Scientist: The target is the Holliday junction resolvase RecU from Clostridia, possibly one domain of it: MRTGQANRGRPLEELIERAFAGLPGVQLFRQVNVWVPLKGGKRGAFPARGAPVDFVGAVHGVPVALECKEVAKGERFPLNGSRLPEKEVQAMKSFEEAGGRSFLLVAFWEPGLLAVYPFGTVEAEIASGSRSLSVEKGKMLSLSGENGVPAFNSLNLVKLLVECKAGDFGPSNA
The binder is a nanobody, numbered straight along its chain, and this starting sequence is our first working design: EVQLVESGGGVVQPGGSLRLSCVASRIIVGLLIMAWYRQTPGNQRDWLATISQDGGTNYADSVKGRFTVSRDNAKNTVYLQMNSLRPEDTALYYCRDYNNSYWGQGTLVTVSS

The predicted pose of the binder on its target:
Amino acid sequence: MRTGQANRGRPLEELIERAFAGLPGVQLFRQVNVWVPLKGGKRGAFPARGAPVDFVGAVHGVPVALECKEVAKGERFPLNGSRLPEKEVQAMKSFEEAGGRSFLLVAFWEPGLLAVYPFGTVEAEIASGSRSLSVEKGKMLSLSGENGVPAFNSLNLVKLLVECKAGDFGPSNA
Amino acid sequence: EVQLVESGGGVVQPGGSLRLSCVASRIIVGLLIMAWYRQTPGNQRDWLATISQDGGTNYADSVKGRFTVSRDNAKNTVYLQMNSLRPEDTALYYCRDYNNSYWGQGTLVTVSS
Repeated sequence: MRTGQANRGRPLEELIERAFAGLPGVQLFRQVNVWVPLKGGKRGAFPARGAPVDFVGAVHGVPVALECKEVAKGERFPLNGSRLPEKEVQAMKSFEEAGGRSFLLVAFWEPGLLAVYPFGTVEAEIASGSRSLSVEKGKMLSLSGENGVPAFNSLNLVKLLVECKAGDFGPSNA
Repeated sequence: EVQLVESGGGVVQPGGSLRLSCVASRIIVGLLIMAWYRQTPGNQRDWLATISQDGGTNYADSVKGRFTVSRDNAKNTVYLQMNSLRPEDTALYYCRDYNNSYWGQGTLVTVSS
């Protein structure tokens, strides 16, 4: 929870980390980059080390990798290399190929939604030529907390991570 | 199969109030994330308010403090209480089920001076 803080750091990553801390049967490790300043006429930094996804671990025996993104306004997440770098796509794909489950988690802050996309959904949207990923392509959790402080139900996210698969948009609702 | 039916629209003077209702069938609104939108001719639908399963709410800046989303689970109904209405609030108002991506047909609100 980040009551009173400006847009510093990665608020969704912090919410995820706090939400899963101490949950039985859940262990996620937050993957952070160590930034190294760039030389020459450019300002900025590049990662010196770290995984290309934000979290890896296990949820009730299921290996998971999570990539976290945020959208301040609107209901679409851009599918371009600036917002979803190829290295992150390949990392999620490789994790799936190794037998895990990869997810893209997108906070849509304005409407107060956390969208959960299995990697297969992301991959299919990219392959179809879509330029953005709509909130409707994911499974939704509320980010609407009391007093304007974002919060979500961690047990509902656990359920989605264990049960949700690419192309599996409604069997648990049937 | 799922139906969302909005009602409660009408003509009202500036400064007035209206309460919109969205009655759902074949879904349980208390288990879903529900939202209100509005649309003026020639424009995209604008998000106004969201109500979560746990009762948490979010509002667009344009309506914050004037509009209140709520629900009555016994009636399977979501409400939008609209106070201090302005002419720019004139629009077709829609109810939405975010979890299943269903929309209602809309109810017209006209705020005329």
Where on the target does it sit?

Colleague: On a patch made of several pieces. Target strands supply G112, L113, M140, L141, S142 and S144, loops supply R2, K73, E75, W109, E110 and P111, and a helix supplies V135 and E136. So there is a greasy centre, a serine edge and an acidic side. Structures and binding outcomes here are all computed; nobody has measured them.

Scientist: Which binder residues make the contacts?

Colleague: In CDR1, I33 packs against L113, M140, L141 and S142. In CDR2, T50 hydrogen-bonds to the backbone of P111, while N58 packs on P111 and hydrogen-bonds to S144. In CDR3, R96 forms salt bridges with E75 and E136, and Y98 hydrogen-bonds to E75 and packs on E75 and L113. From the framework, Y37 packs on and hydrogen-bonds to E75, and W47 covers E110 and P111.

Scientist: Take the CDR2 mutation N58D first. What does it do?

Colleague: It ranks far worse than the starting design, so N58 stays. N58 packs on P111 and hydrogen-bonds to S144; with D58 the model finds no placement it trusts. The two side chains are similar in size, so the likely problem is trading a neutral amide for a negative charge.

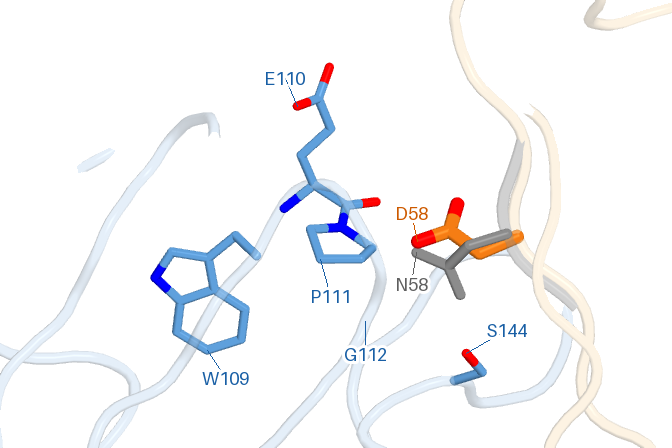
N58D, with the old side chain in gray, the new one in orange and target residues W109, E110, P111, G112 and S144 in blue, the variant laid onto the earlier design's pose. These views use one predicted model apiece and draw its polar contacts as dashes; only those that persist from model to model count as bonds in the text.

Scientist: Next is S101G, in CDR3 near the target's E136.

Colleague: Predicted binding is essentially unchanged, and the working design keeps S101. The serine only grazes E136, and G101 has no lasting contact at all. Y98 picks up packing on M140. There was probably little to lose, since the serine was contributing so little.

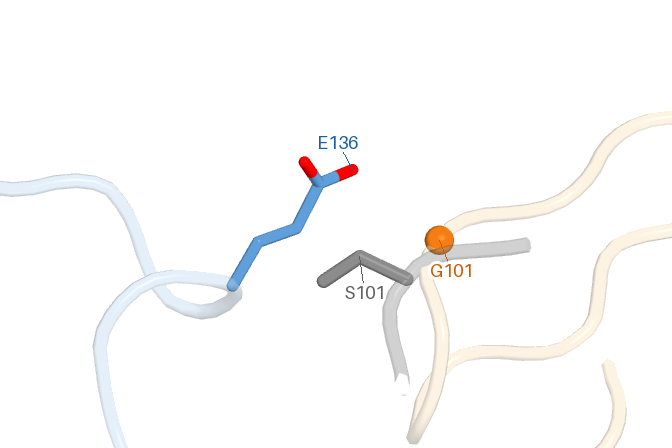
S101G beside target residue E136.

Scientist: What about S52N, in CDR2 beside the target's S142?

Colleague: This one is predicted to be deleterious, and S52 is kept. The serine makes only slight contact with S142, yet with N52 the predicted pose is no longer reliable. Asparagine is also polar and uncharged, so its extra bulk is the plausible culprit.

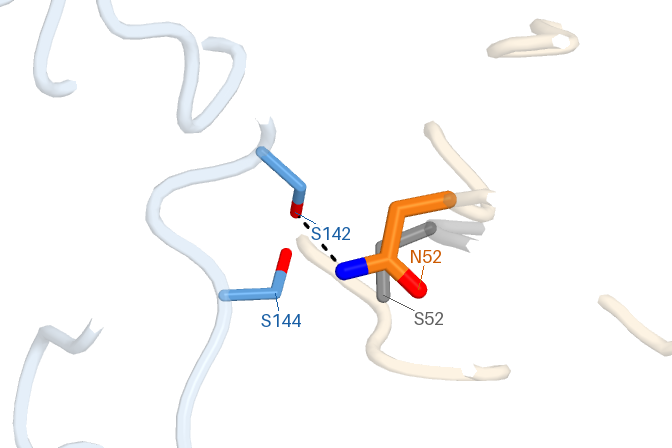
S52N beside target residues S142 and S144.

Scientist: And G56R, also in CDR2, close to S144?

Colleague: Far worse, so G56 remains. Glycine has no side chain and merely brushes S144. Putting a long, charged arginine there leaves the model without a dependable pose, perhaps because the space is too small for it.

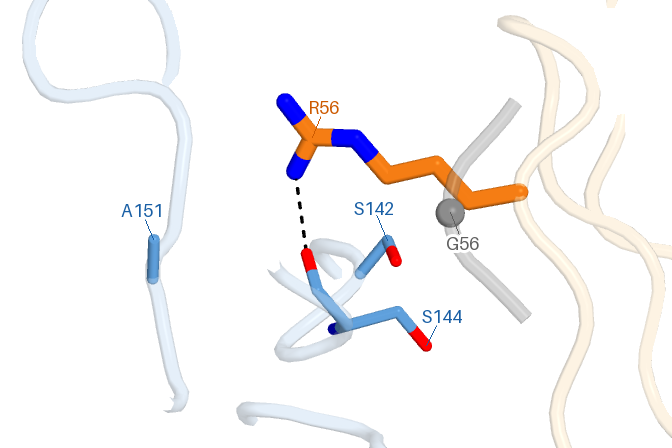
G56R beside target residues S142, S144 and A151.

Scientist: Now R96L in CDR3, facing the acidic side of the site.

Colleague: Predicted binding is greatly reduced, and R96 stays. The arginine forms salt bridges with E75 and E136 and packs on E136. Leucine has no charge to offer either acid, which probably explains why confidence in the pose collapses.

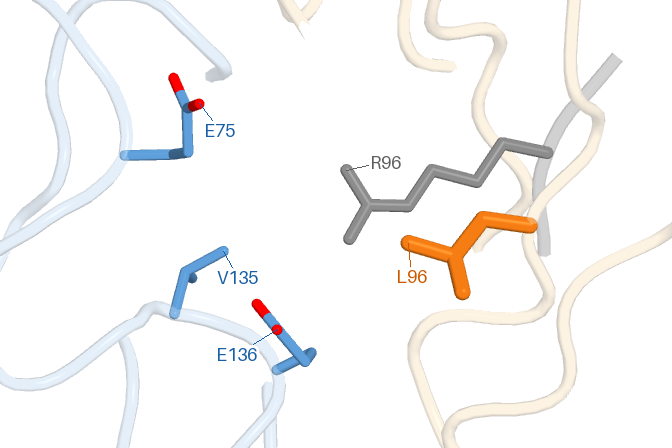
R96L beside target residues E75, V135 and E136.

Scientist: G30S is in CDR1, but away from the target. Does it matter?

Colleague: It ranks better, and S30 joins the working design. The contacts don't say why: neither G30 nor S30 holds on to any target residue, and the one listed change nearby is a loss, Y98's packing on E75. Serine may suit the loop itself better, but that is a guess.

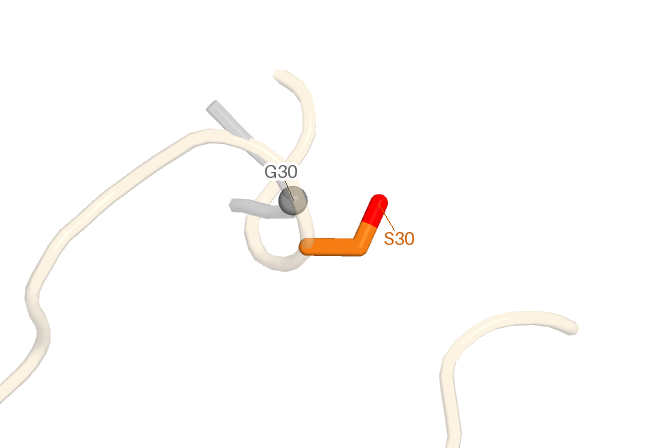
G30S in CDR1, with no target residue close enough to be drawn.

Scientist: With S30 in place, back to position 56, this time with G56L.

Colleague: It ranks far worse than the working design, so the glycine stays again. Here the pose survives, and L56 even packs on S144, which G56 barely reached. More contact has not meant better predicted binding. A bulky side chain may simply be unwelcome here, charged or greasy.

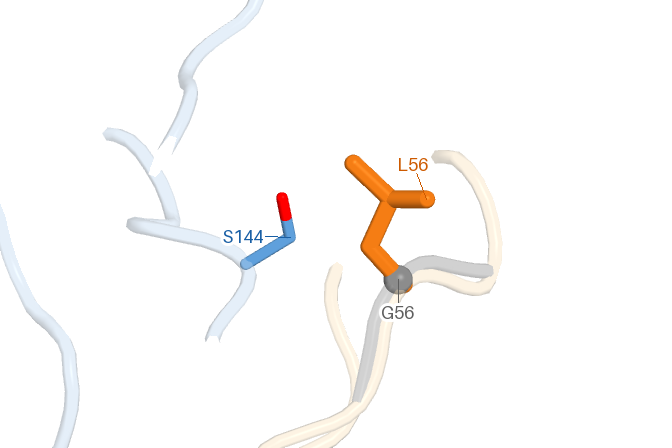
G56L beside target residue S144, with the old binder laid onto the new pose.

Scientist: Does N58D behave differently now that S30 is present?

Colleague: No, it is again strongly deleterious by prediction, and N58 is retained. In this working design N58 does more than before: its side chain also hydrogen-bonds to the backbone of E110, besides packing on P111 and bonding to S144. D58 again yields no pose worth trusting, and its negative charge remains the likeliest fault.

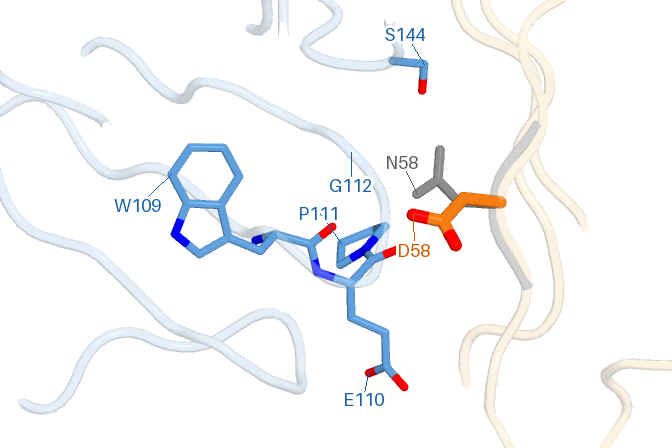
N58D in the S30 background, laid onto the earlier design's pose, with target residues W109, E110, P111, G112 and S144.

Scientist: Position 52 again: S52K, which adds a long positive side chain.

Colleague: Predicted binding falls sharply, and S52 holds its place. The serine lightly touches S142 and S144, and the model can't place the lysine variant with confidence. Size fits as the reason, as it did for asparagine, though the charge could add to the trouble.

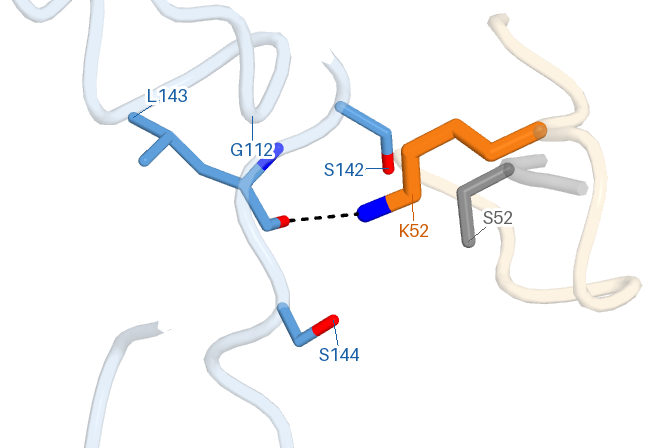
S52K beside target residues G112, S142, L143 and S144.

Scientist: Then S52Q, which is long but uncharged?

Colleague: Also far worse; the working design is unchanged. S52's light touches on S142 and S144 give way to an uncertain pose. Since glutamine carries no charge, charge can't be the whole story at this position, and bulk remains the simpler reading.

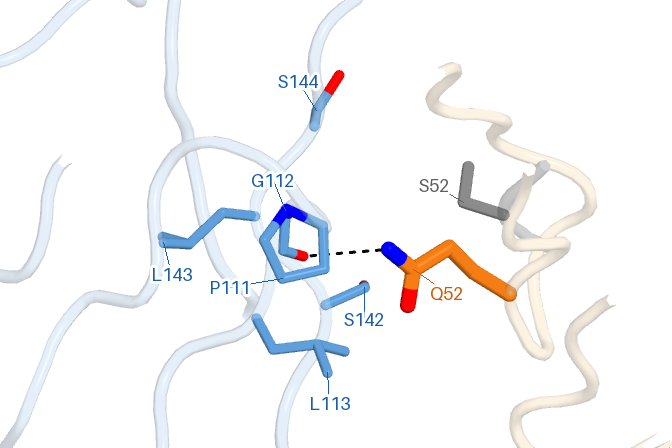
S52Q beside target residues P111, G112, L113, S142, L143 and S144.

Scientist: At 58, N58T keeps a polar group but is smaller.

Colleague: It ranks far worse, so N58 stays. The asparagine bonds to S144 and to the backbone of E110 while packing on P111, and with T58 no convincing pose emerges. Threonine has a hydroxyl but no amide, so being polar and neutral is apparently not enough.

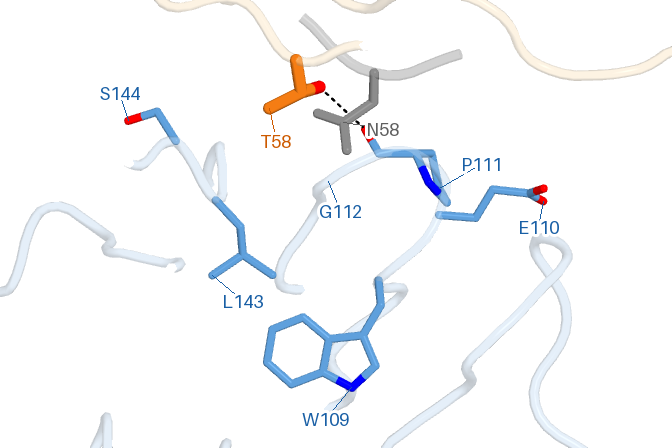
N58T beside target residues W109, E110, P111, G112, L143 and S144.

Scientist: S52D is shorter than lysine or glutamine, and negative.

Colleague: It is predicted to be strongly deleterious, and S52 is kept. Once more, a serine that only skims S142 and S144 is replaced and the pose becomes unreliable. Aspartate is still larger than serine, in line with the other variants here, and its charge may hurt too.

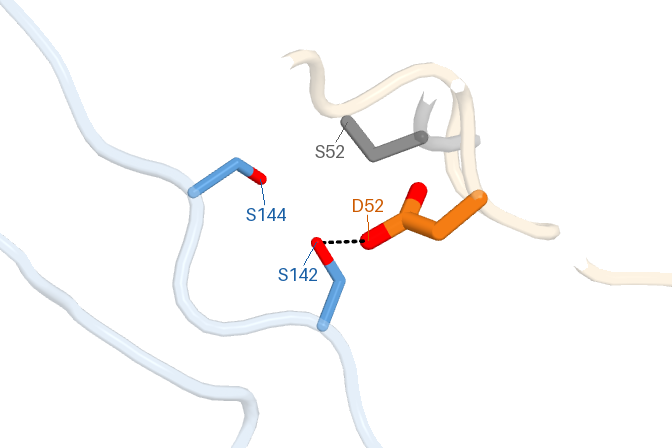
S52D beside target residues S142 and S144.

Scientist: I28D puts a charge in CDR1, at another position off the target.

Colleague: This ranks better, and D28 is carried forward alongside S30. Neither I28 nor D28 has a steady contact with the target, so the interface doesn't explain the gain. One possibility is that a charged residue suits a position away from the target better than a greasy one.

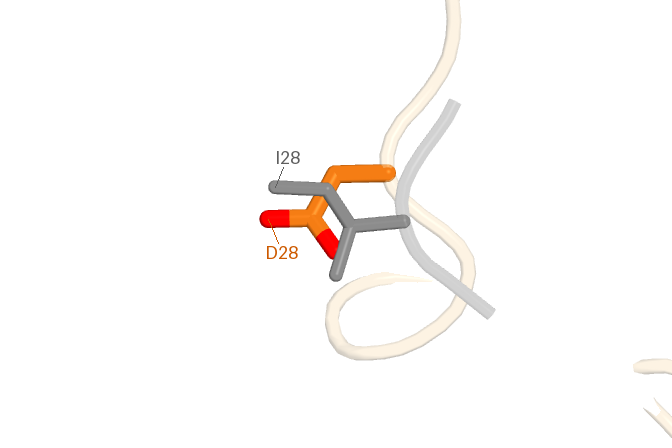
I28D in CDR1, with no target residue close enough to be drawn.

Scientist: I33 is in the same loop but on the target. What does I33Q do?

Colleague: Predicted binding is much reduced, so I33 stays. The isoleucine packs on L113, M140, L141 and S142, a largely greasy surface. Q33 leaves no trustworthy pose, probably because a polar amide is a poor match for those neighbours.

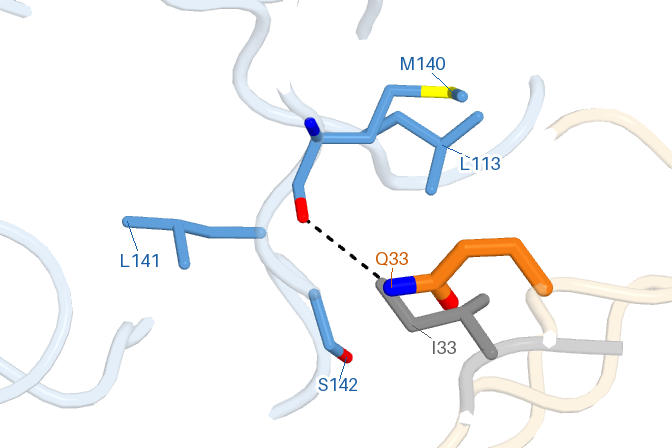
I33Q beside target residues L113, M140, L141 and S142.

Scientist: And N58L, which tries a greasy side chain next to P111?

Colleague: Far worse, and N58 is kept. This variant does have a readable pose: L58 only skims W109, E110, P111 and G112, and both of the asparagine's hydrogen bonds are gone. Elsewhere, R96 gains packing on E136, but the salt bridge from the binder's D61 to the target's K73 disappears. Leucine can't hydrogen-bond through its side chain, which is a likely part of the cost.

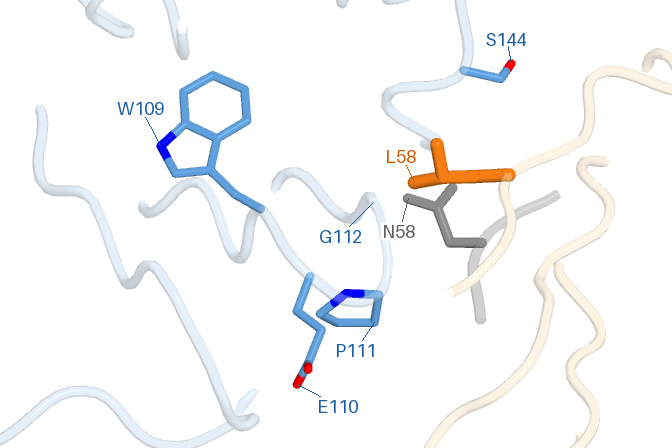
N58L beside target residues W109, E110, P111, G112 and S144.

Scientist: Q53E, in CDR2, makes a neutral side chain negative.

Colleague: It is predicted to be neutral, so the working design keeps Q53. Q53 just touches S142; E53 does the same and also brushes N156. With contacts this light on both sides, the added charge seems to have little to act on.

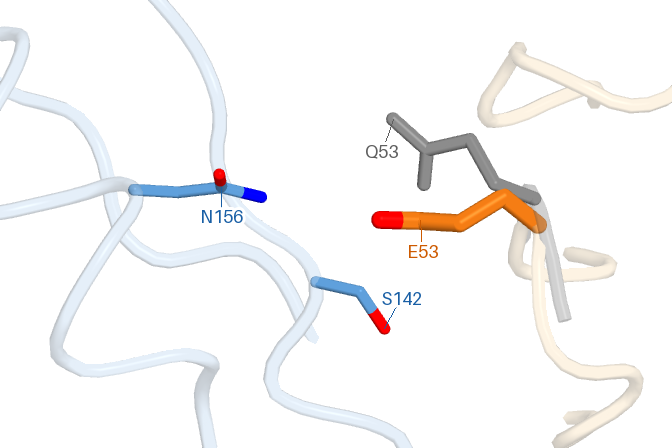
Q53E beside target residues S142 and N156.

Scientist: Back to CDR3 with S101N, where glycine made no real difference.

Colleague: This variant ranks better, and N101 enters the working design. Where S101 barely met E136, the N101 side chain hydrogen-bonds to that residue's backbone and packs on it. Asparagine is larger and has an amide, which plausibly lets it use a spot serine left nearly empty.

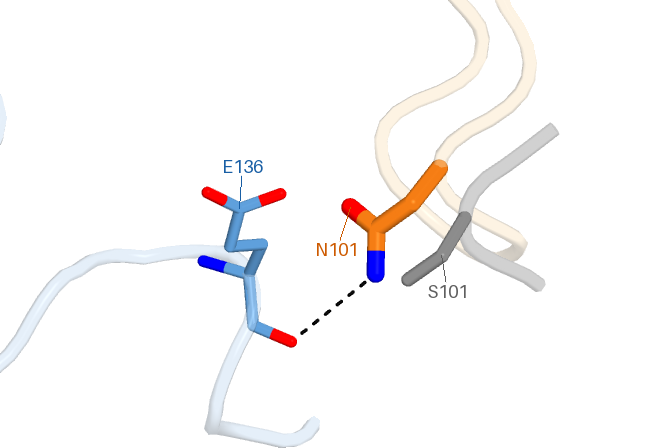
S101N beside target residue E136.

Scientist: So where does the working design end up?

Colleague: The best design overall carries G30S, I28D and S101N, and ranks far better than the start, with a confidently predicted interface: EVQLVESGGGVVQPGGSLRLSCVASRIDVSLLIMAWYRQTPGNQRDWLATISQDGGTNYADSVKGRFTVSRDNAKNTVYLQMNSLRPEDTALYYCRDYNNNYWGQGTLVTVSS

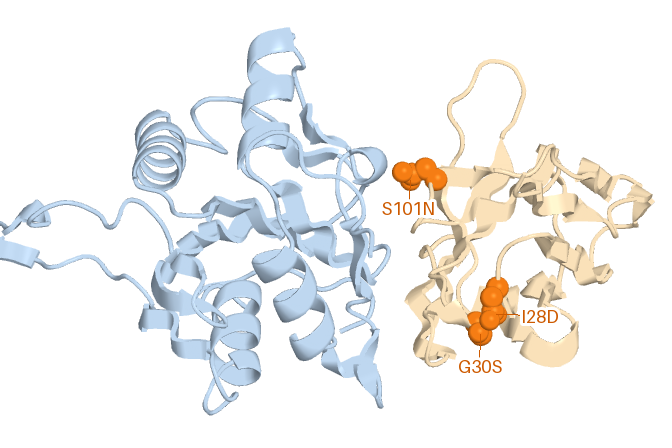
The whole complex, with the target in pale blue, the binder in pale orange and the side chains that differ from the start as orange spheres.

Scientist: What does this target want from a binder, then?

Colleague: The predictions favor a greasy side chain at 33, against L113, M140 and L141; glutamine fails there. At 58 they favor asparagine, whose neutral amide bonds to S144 and the E110 backbone; aspartate, threonine and leucine all rank far worse. Positions 52 and 56 should stay small: every larger replacement tried loses, whatever its charge, and a new contact doesn't rescue G56L.

On the acidic side, asparagine at 101 gains a hold on E136. Keeping arginine at 96 also looks wise, with some doubt: R96L was tried only in the starting design, and the final interface shows no steady R96 contact. Y37 and Y98 bond to E75, T50 to the backbone of P111 and D61 to K73, while W47 covers E110 and P111, but none of these five was mutated, so their importance is inferred from contacts alone.

Finally, look beyond the interface. S30 and D28 each improve the predicted ranking without touching the target, for reasons the contacts don't reveal.